Changing a nanobody against the Soj ATPase

The starting design is a nanobody modelled against a mostly helical surface of Soj, a chromosome-partitioning ATPase from Eubacteriales. All structures here are predictions, and all outcomes are calculated from them rather than measured.

Target sequence: MLIPVQAQYLPVKGLEQVLQTINKVRRQTNPKLKIDGILLTMVDSRTNYAKEISALLRDTYGLKLKVFDVEIPHSVRAAEISAEGKSIFAHDPKGKVAEAYRELTKEVLKIEKQRQKHKSEQLR

Starting nanobody: QVQLQESGGGLVQAGGSLRLSCAASGITIRDNLMAWYRQTPGKQRERIAIIISENFPNYVDSVKGRFTISRDDAKNTMYLQMNSLIPEDTAVYYCNLRDFREGRIDKFWGRGTQVTVSS

Backbone model:
């Protein structure tokens, strides 16, 4: 399970309630539910505000959960493509959002490989 | 003016306990991030605990299980309960408030309170 969080203070503060809800689901309904990590989205990396929110997220939650190294940038271009029902990879493949999703895919694949390795070691 | 005032520091023997308080004035802590830092001479300030809300404290490994951060938003005060103190906990402890509301990036510091743990 991947948890997206917008790069604003209130979404980052509100992540506490989301995590409490997820923990209830793990205890009561699905004990196999795993959190792959927290993904910061809508990042305007040009601003000091976005840098401080990124640091806040990592400092608050990163000690207990993975926070993905990649951040999904804010992009008017990507929002326009999505609103038209088009693929970012087909229509803006060299854009910053498409690149960020490729980097995210690399991090997710690394997590899946590590999980398969640990599962194989337990079965030995 | 925003002011943070720490209290409750002092000298204590190893294994002892202290409770630090940070009273805020000029700003309401309710919607703000609160944290405790500590600093030993010659080192950078280290954040040891952070609390976004009453129900979500977080700690660095070196204090986890021994220290408890809490907040009382009605009293506009944050606390640090320090148990099982060791000489390595000797430092000046600082209260910190970060105001991220409405696009702000302000941070405020207290003057600090000395904690000394003797062996």
């Amino acid at each position: 399970m991947l948890i997206p969080v917008q790069a604003q203070y209130l979404p980052v503060k509100g992540l506490e309630q989301v995590l409490q809800t997820i923990n209830k689901v793990r205890r009561q309904t699905n004990p196999k539910l795993k959190i792959d990590g927290i993904l910061l989205t809508m990042v305007d990396s040009r601003t000091n505000y976005a840098k401080e929110i990124s640091a806040l997220l990592r400092d608050t939650y990163g000690l207990k959960l993975k926070v993905f190294d990649v951040e999904i940038p804010h992009s008017v271009r990507a929002a326009e493509i999505s609103a038209e029902g088009k693929s970012i990879f087909a229509h803006d493949p060299k854009g910053k959002v498409a690149e960020a999703y490729r980097e995210l895919t690399k991090e997710v694949l690394k997590i899946e490989k590590q999980r398969q390795k640990h599962k194989s070691e337990q079965l030995r | 003016q925003v002011q943070l005032q720490e209290s409750g520091g002092g000298l204590v023997q190893a294994g002892g306990s202290l409770r630090l308080s940070c009273a805020a004035s000029g700003i309401t802590i309710r919607d703000n991030l609160m944290a405790w830092y500590r600093q030993t001479p010659g080192k950078q300030r280290e954040r040891i605990a952070i609390i976004i809300s009453e129900n979500f404290p977080n700690y660095v490994d070196s204090v986890k299980g021994r220290f408890t951060i809490s907040r009382d938003d009605a009293k506009n005060t944050m606390y640090l309960q320090m148990n099982s103190l060791i000489p390595e906990d000797t430092a000046v402890y600082y209260c910190n408030l970060r105001d991220f509301r409405e696009g702000r990036i302000d941070k405020f510091w207290g003057r600090g309170t000395q904690v000394t743990v003797s062996s």

Numbering runs sequentially along each chain, with no antibody scheme. In the binder's CDR1, D31 and L33 form backbone hydrogen bonds with target Y9, and L33 rests on target L56. In CDR2, I52 lies against target K13 and T60, F56 covers target E16, L19 and Y61, and S53 and N58 hydrogen-bond to target E16 and T60, respectively. In CDR3, F100 meets target Y9, E52, I53 and L56, I105 lies on target Y49 and E52, and R98 forms a salt bridge with that glutamate. Framework R47 pairs with target D59.

Every change is made to the binder, starting from the current lead, the best design so far.

1. Q: What happens with D to S at position 31, L to Q at position 33 and N to D at position 55? A: Predicted binding is weaker, so the starting design stays. The variant has no reliable pose, leaving only the old contacts as clues. Glutamine puts a polar group where leucine touched target L56, and aspartate brings negative charge near target E16. Either could be costly.

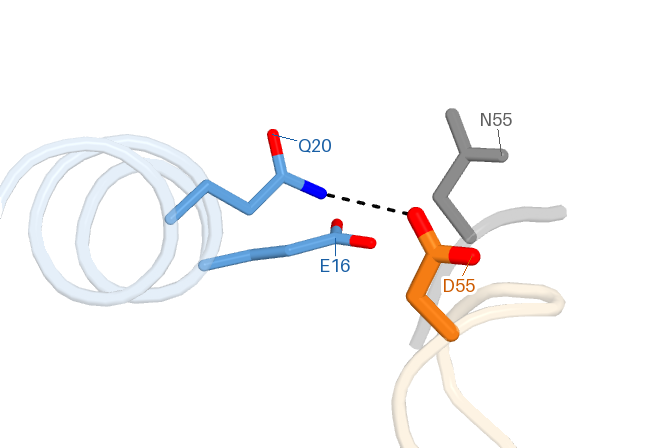
N to D at position 55 near target E16 and Q20, with the old side chain gray, the new one orange and target residues blue. Throughout, dashed lines are the polar contacts of just the one model drawn; the description keeps to bonds found in a majority of the models.

2. Q: How does the binder fare with I to Y at position 50 and E to K at position 102? A: Predicted affinity is higher, and both changes carry forward. In CDR2, I50 only grazed the target, whereas Y50 rests on target L56 and hydrogen-bonds to T60. A long ring with a hydroxyl seems suited to this partly polar patch. Position 102 makes no steady contact either way, and binder R47 loses its salt bridge.

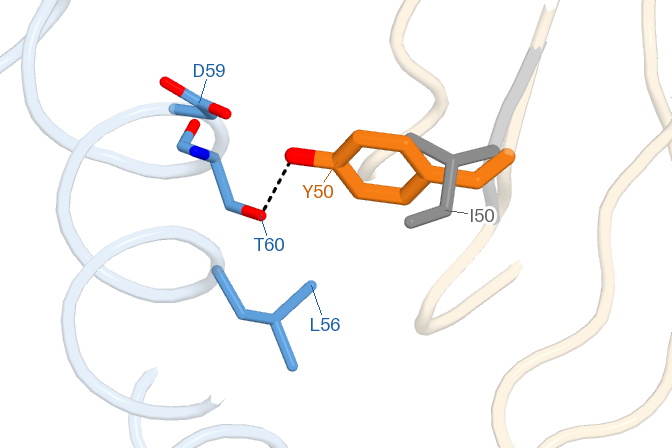
I to Y at position 50 beside target L56, D59 and T60, with the old binder laid onto the new pose.

3. Q: What follows from I to M at position 52, F to I at position 56 and G to R at position 103? A: Computed binding goes up, making this the current lead. Flexible M52 keeps the contacts with target K13, L56 and T60 and adds Y9 and V12. In CDR3, R103 forms a salt bridge with target D44, and K107 gains one with target E52. These gains apparently outweigh the smaller reach of binder I56, which retains only target E16, and the loss of hydrogen bonds to that glutamate.

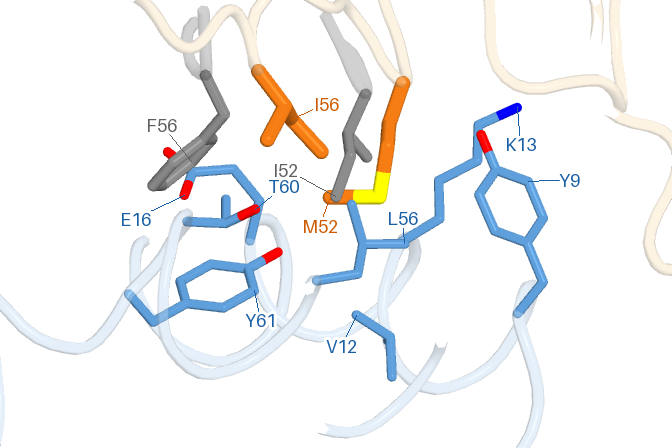
I to M at position 52 and F to I at position 56, with target Y9, V12, K13, E16, L56, T60 and Y61.

4. Q: What about M to I at position 52, R to Y at position 98 and R to G at position 103? A: The variant is disfavored by the calculation and is dropped. Isoleucine no longer reaches target V12, neutral Y98 only brushes target E52, and glycine cannot pair with target D44. Binder K107 also loses its salt bridge. Removing positive charge opposite acidic residues is a plausible cause, though the lost packing may contribute.

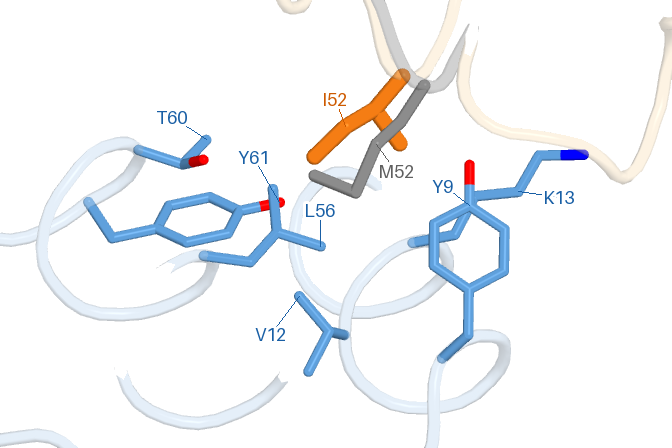
M to I at position 52 among target Y9, V12, K13, L56, T60 and Y61.

5. Q: What is the effect of D to S at position 31, L to Y at position 33 and P to I at position 57? A: The set is predicted to improve binding and becomes the current lead. S31 forms a backbone hydrogen bond with target Y9, which D31 had by now only skimmed. Y33 adds its own while keeping the packing against target Y9 and L56. Position 57 stays out of steady contact. Serine also appeared in variant 1, so its accompanying changes evidently matter.

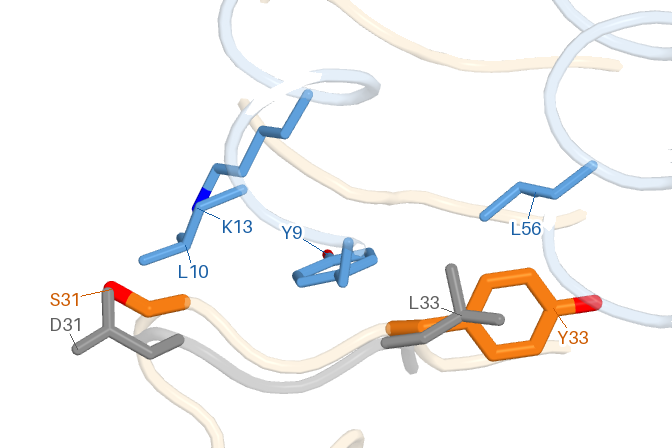
L to Y at position 33 and D to S at position 31, with target Y9, L10, K13 and L56.

6. Q: How does the calculation treat N to R at position 55, N to I at position 58 and K to R at position 102? A: Predicted binding is stronger, and all three are kept. N55 hardly reached target Q20, but the longer arginine lies against it and forms a hydrogen bond. I58 trades a hydrogen bond to the backbone of target D59 for packing on T60. Position 102 keeps its backbone hydrogen bond with target Q8. The new CDR2 contacts may explain the gain, but no change is isolated.

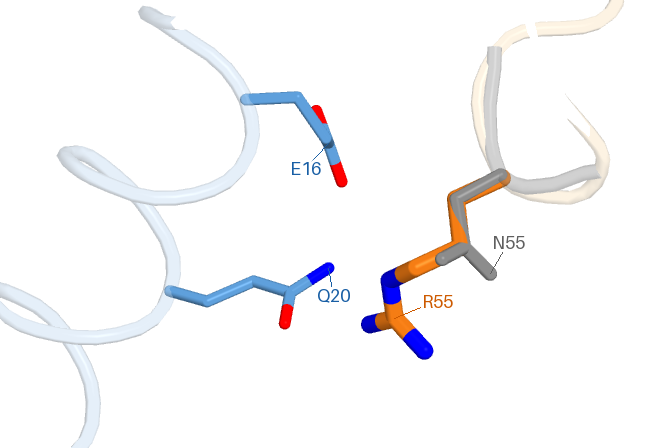
N to R at position 55 beside target E16 and Q20.

7. Q: What comes of M to N at position 52, R to G at position 103 and I to W at position 105? A: Computed binding goes down sharply, and the current lead stands. No dependable pose emerges. Short, polar asparagine probably cannot replace methionine against target Y9, L56 and T60, and tryptophan may crowd Y49 and E52. Binder R103 only grazes target Y49 in the current lead, so its share is unclear.

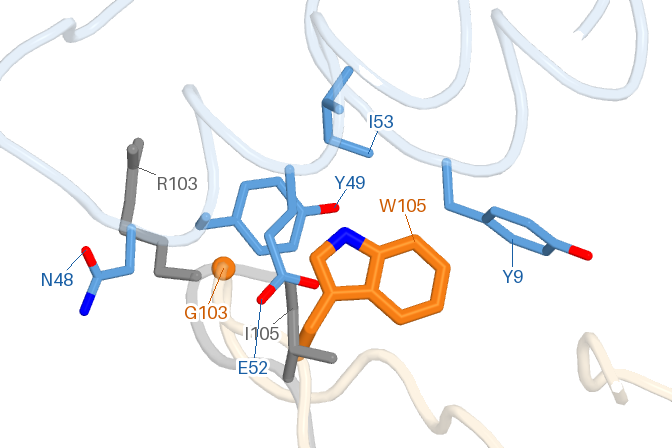
I to W at position 105 and R to G at position 103, overlaid on the earlier pose near target Y9, N48, Y49, E52 and I53.

8. Q: What happens with Y to S at position 50 and R to T at position 101? A: Predicted affinity is much lower, so neither is kept. Serine retains a hydroxyl but seems too short to use it, losing tyrosine's hydrogen bonding to target T60 and its packing on L56. T101 gives up a backbone hydrogen bond with target Y49. The neighboring binder R102 also lets go of target Q8, suggesting a shift in CDR3.

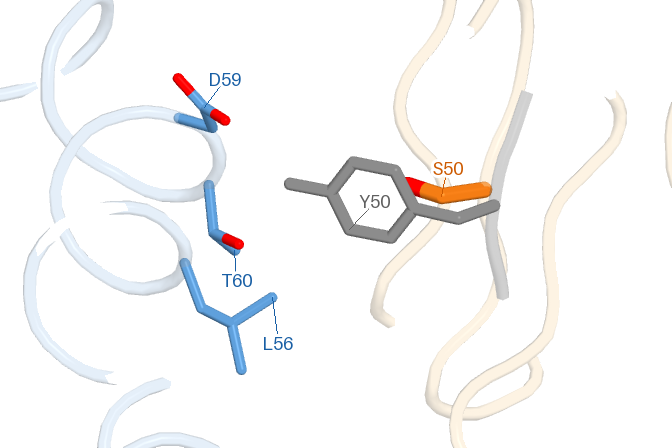
Y to S at position 50 beside target L56, D59 and T60.

9. Q: And with Y to T at position 50, S to M at position 53 and I to L at position 58? A: These CDR2 changes are predicted to impair binding severely and are discarded. The pose is too uncertain to read. Threonine probably lacks tyrosine's reach toward target L56 and T60. Methionine adds bulk where serine only brushed target K13, and leucine reshapes a contact with T60, so the cause may be shared.

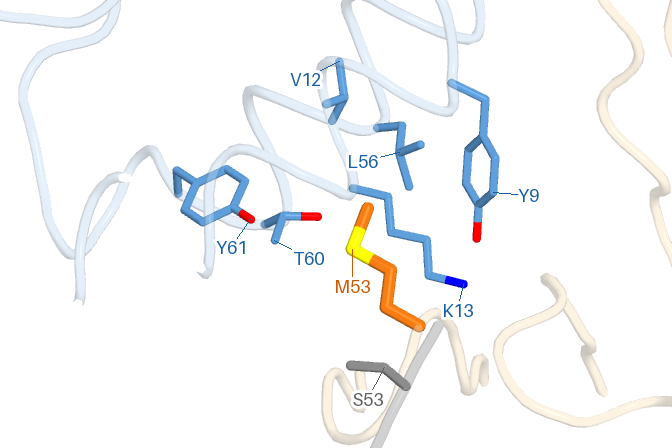
S to M at position 53, with target Y9, V12, K13, L56, T60 and Y61.

10. Q: What results from S to P at position 31, R to N at position 98 and F to Y at position 100? A: Predicted binding is far weaker, with no trustworthy pose, and the lead holds. Proline lacks an amide hydrogen and may disturb backbone bonding with target Y9 and K13. Asparagine cannot form the salt bridge with target E52. Tyrosine adds a hydroxyl to a ring lodged among target Y9, Y49, I53 and L56, where it may lack a partner.

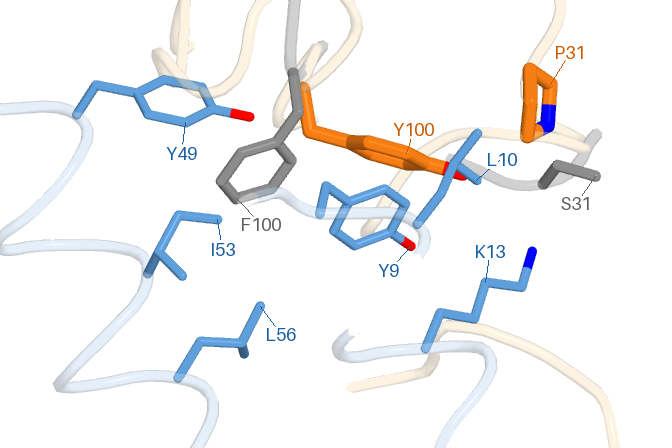
F to Y at position 100 and S to P at position 31, overlaid on the earlier pose with target Y9, L10, K13, Y49, I53 and L56.

11. Q: How do R to T at position 55, I to R at position 58 and K to Y at position 107 compare? A: Predicted affinity is about the same, and the lead is unchanged. T55 loses target Q20, while R58 keeps the packing on target T60 and adds a hydrogen bond to its backbone. Y107 replaces the salt bridge to target E52 with a hydrogen bond. Gains and losses may cancel, or these contacts may matter little.

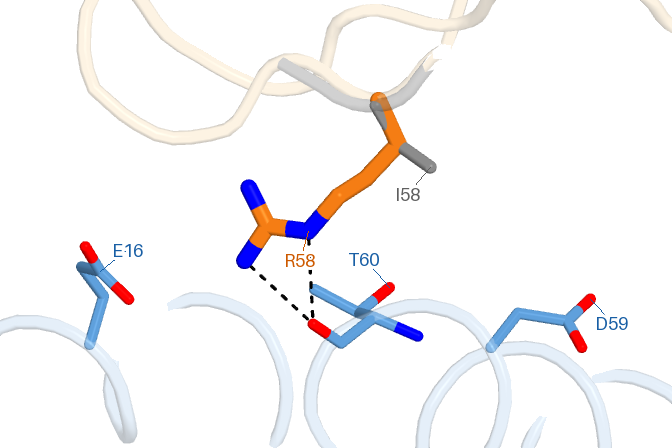
I to R at position 58, with target E16, D59 and T60.

12. Q: What about I to K at position 58 and R to K at position 98? A: Computed binding hardly moves, so the lead remains. K58 still lies against target T60 and also hydrogen-bonds to the backbone of D59. K98 preserves the salt bridge with target E52, suggesting that either positive side chain can serve there.

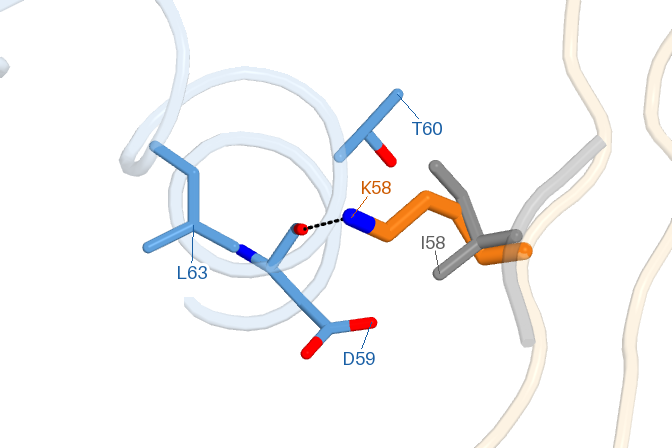
I to K at position 58 near target D59, T60 and L63.

13. Q: What follows from Y to I at position 50, R to G at position 101 and R to G at position 103? A: The variant is strongly disfavored by the calculation and is set aside. It cannot be placed with confidence. Isoleucine has no hydroxyl for target T60, and earlier it scarcely reached this patch. The glycines remove positive charge and may loosen CDR3, where R101 made a backbone hydrogen bond with target Y49.

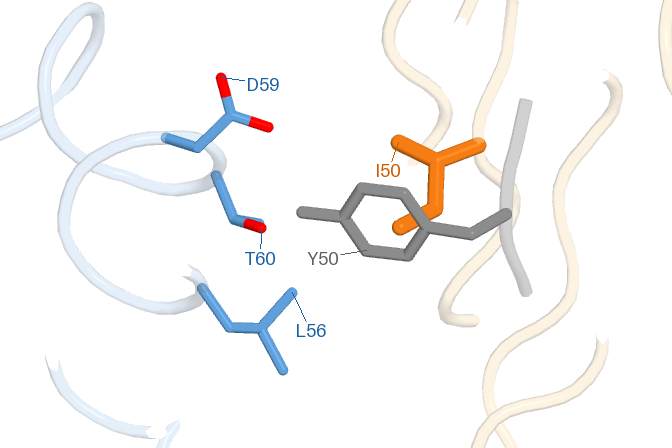
Y to I at position 50 beside target L56, D59 and T60.

14. Q: What is the effect of S to T at position 31 and R to K at position 55? A: Predicted binding is essentially level, and the lead stays. T31 loses the backbone hydrogen bonding with target Y9 and K13. K55 still hydrogen-bonds to target Q20 but no longer lies against it. Both changes are conservative, and the lost contacts appear dispensable here.

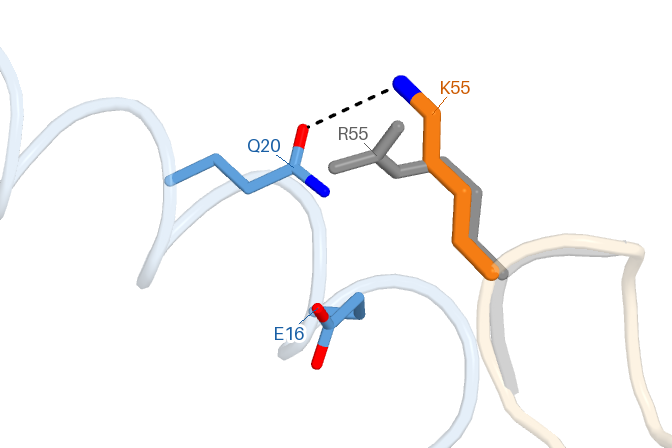
R to K at position 55 beside target E16 and Q20.

15. Q: How does the binder fare with I to L at position 58, R to S at position 98 and F to K at position 100? A: Predicted affinity is far lower, and nothing carries forward. No credible pose is found. Serine removes the charge that paired with target E52, and lysine replaces a ring with a charge in the largely nonpolar patch of target Y9, Y49, I53 and L56. These seem likelier causes than the mild swap beside target T60.

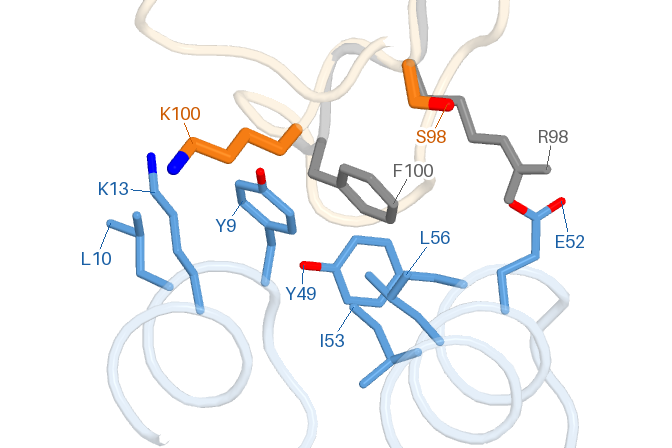
F to K at position 100 and R to S at position 98, overlaid on the earlier pose with target Y9, Y49, E52, I53 and L56.

16. Q: What comes of I to Y at position 58, R to Q at position 104 and I to L at position 105? A: Computed binding drops steeply, leaving the lead in place. Y58 sits on target D59 instead of T60, Q104 loses a faint contact with target Y49, and L105 shifts from target E52 toward N48 while retaining Y49. Binder M52, R55 and F100 lose contacts with target T60, Q20 and L56, respectively, suggesting that the whole interface is slightly displaced.

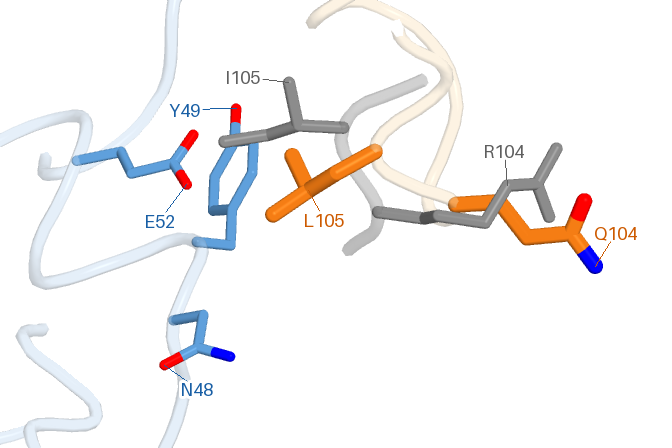
I to L at position 105 and R to Q at position 104, with target N48, Y49 and E52.

17. Q: What happens with I to V at position 56, R to P at position 101 and R to N at position 104? A: The combination is predicted to impair binding greatly and is not kept. Without a reliable pose, the reasons are tentative. Valine offers less surface to target K13 and E16, proline may distort the backbone that bonded to target Y49, and CDR3 loses positive charge at both its changed positions.

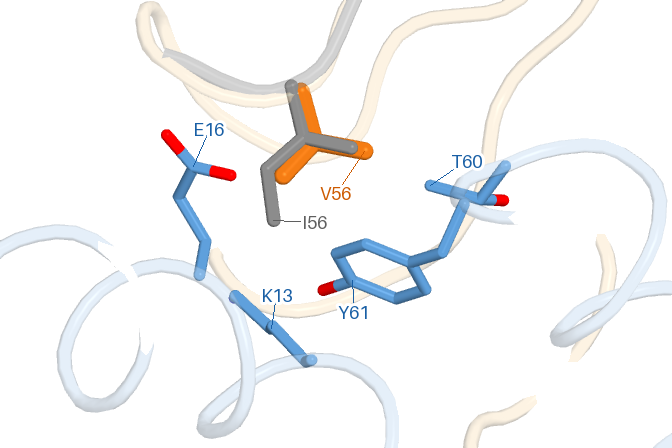
I to V at position 56, overlaid on the earlier pose with target K13, E16, T60 and Y61.

18. Q: What results from R to T at position 55, R to K at position 98 and K to H at position 107? A: Predicted affinity is little changed, and the lead is retained. T55 gives up target Q20 and H107 only skims target E52, but K98 keeps its salt bridge to that glutamate. This suggests that the contacts at positions 55 and 107 are optional while position 98 stays positive.

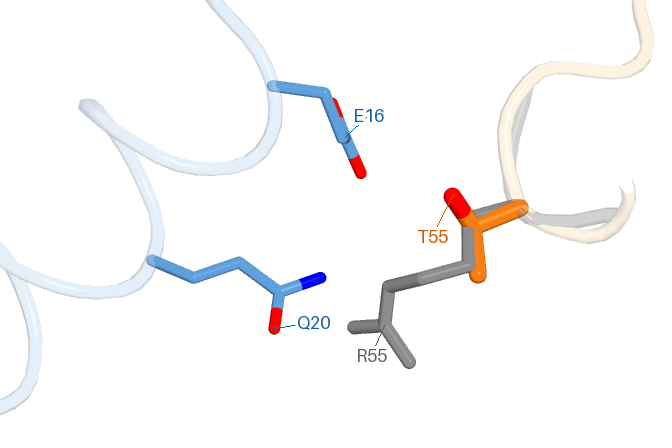
R to T at position 55 beside target E16 and Q20.

The best design overall is variant 6. Its predicted binding is far stronger than that of the starting design, and its modelled interface is moderately confident.

Final nanobody: QVQLQESGGGLVQAGGSLRLSCAASGITIRSNYMAWYRQTPGKQRERIAYIMSERIIIYVDSVKGRFTISRDDAKNTMYLQMNSLIPEDTAVYYCNLRDFRRRRIDKFWGRGTQVTVSS

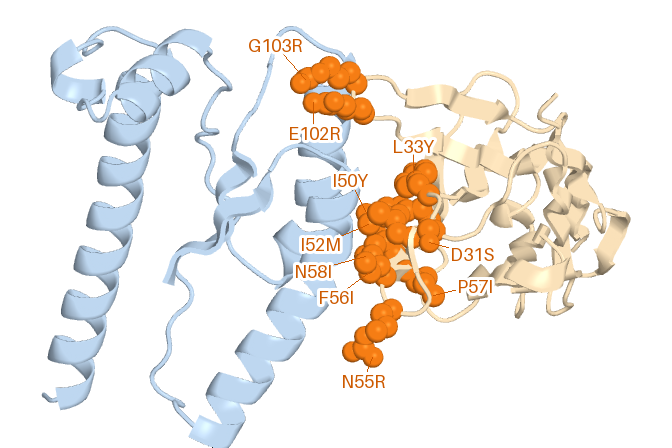
The whole final complex, with the target pale blue, the binder pale orange and side chains that differ from the start as orange spheres.

What the predictions favor against this target is aromatic and nonpolar cover around its Y9, L56 and T60. The binder supplies tyrosine at position 33, flexible methionine at 52 and phenylalanine at 100, along with a tyrosine at 50 long enough to hydrogen-bond to target T60. Target E52 appears to want a positive partner at binder position 98, either arginine or lysine. Binder I105 and the backbone of R101 hold target Y49.

The calculation allows more freedom elsewhere: serine or threonine at binder position 31, arginine, lysine or threonine at 55, isoleucine, arginine or lysine at 58, and lysine, tyrosine or histidine at 107. It argues against shorter side chains at 50 and 52, a neutral residue at 98, added polarity at 100, more bulk at 105, and stripping arginines from CDR3. Since changes always came in groups, each of these preferences is an inference from the pattern.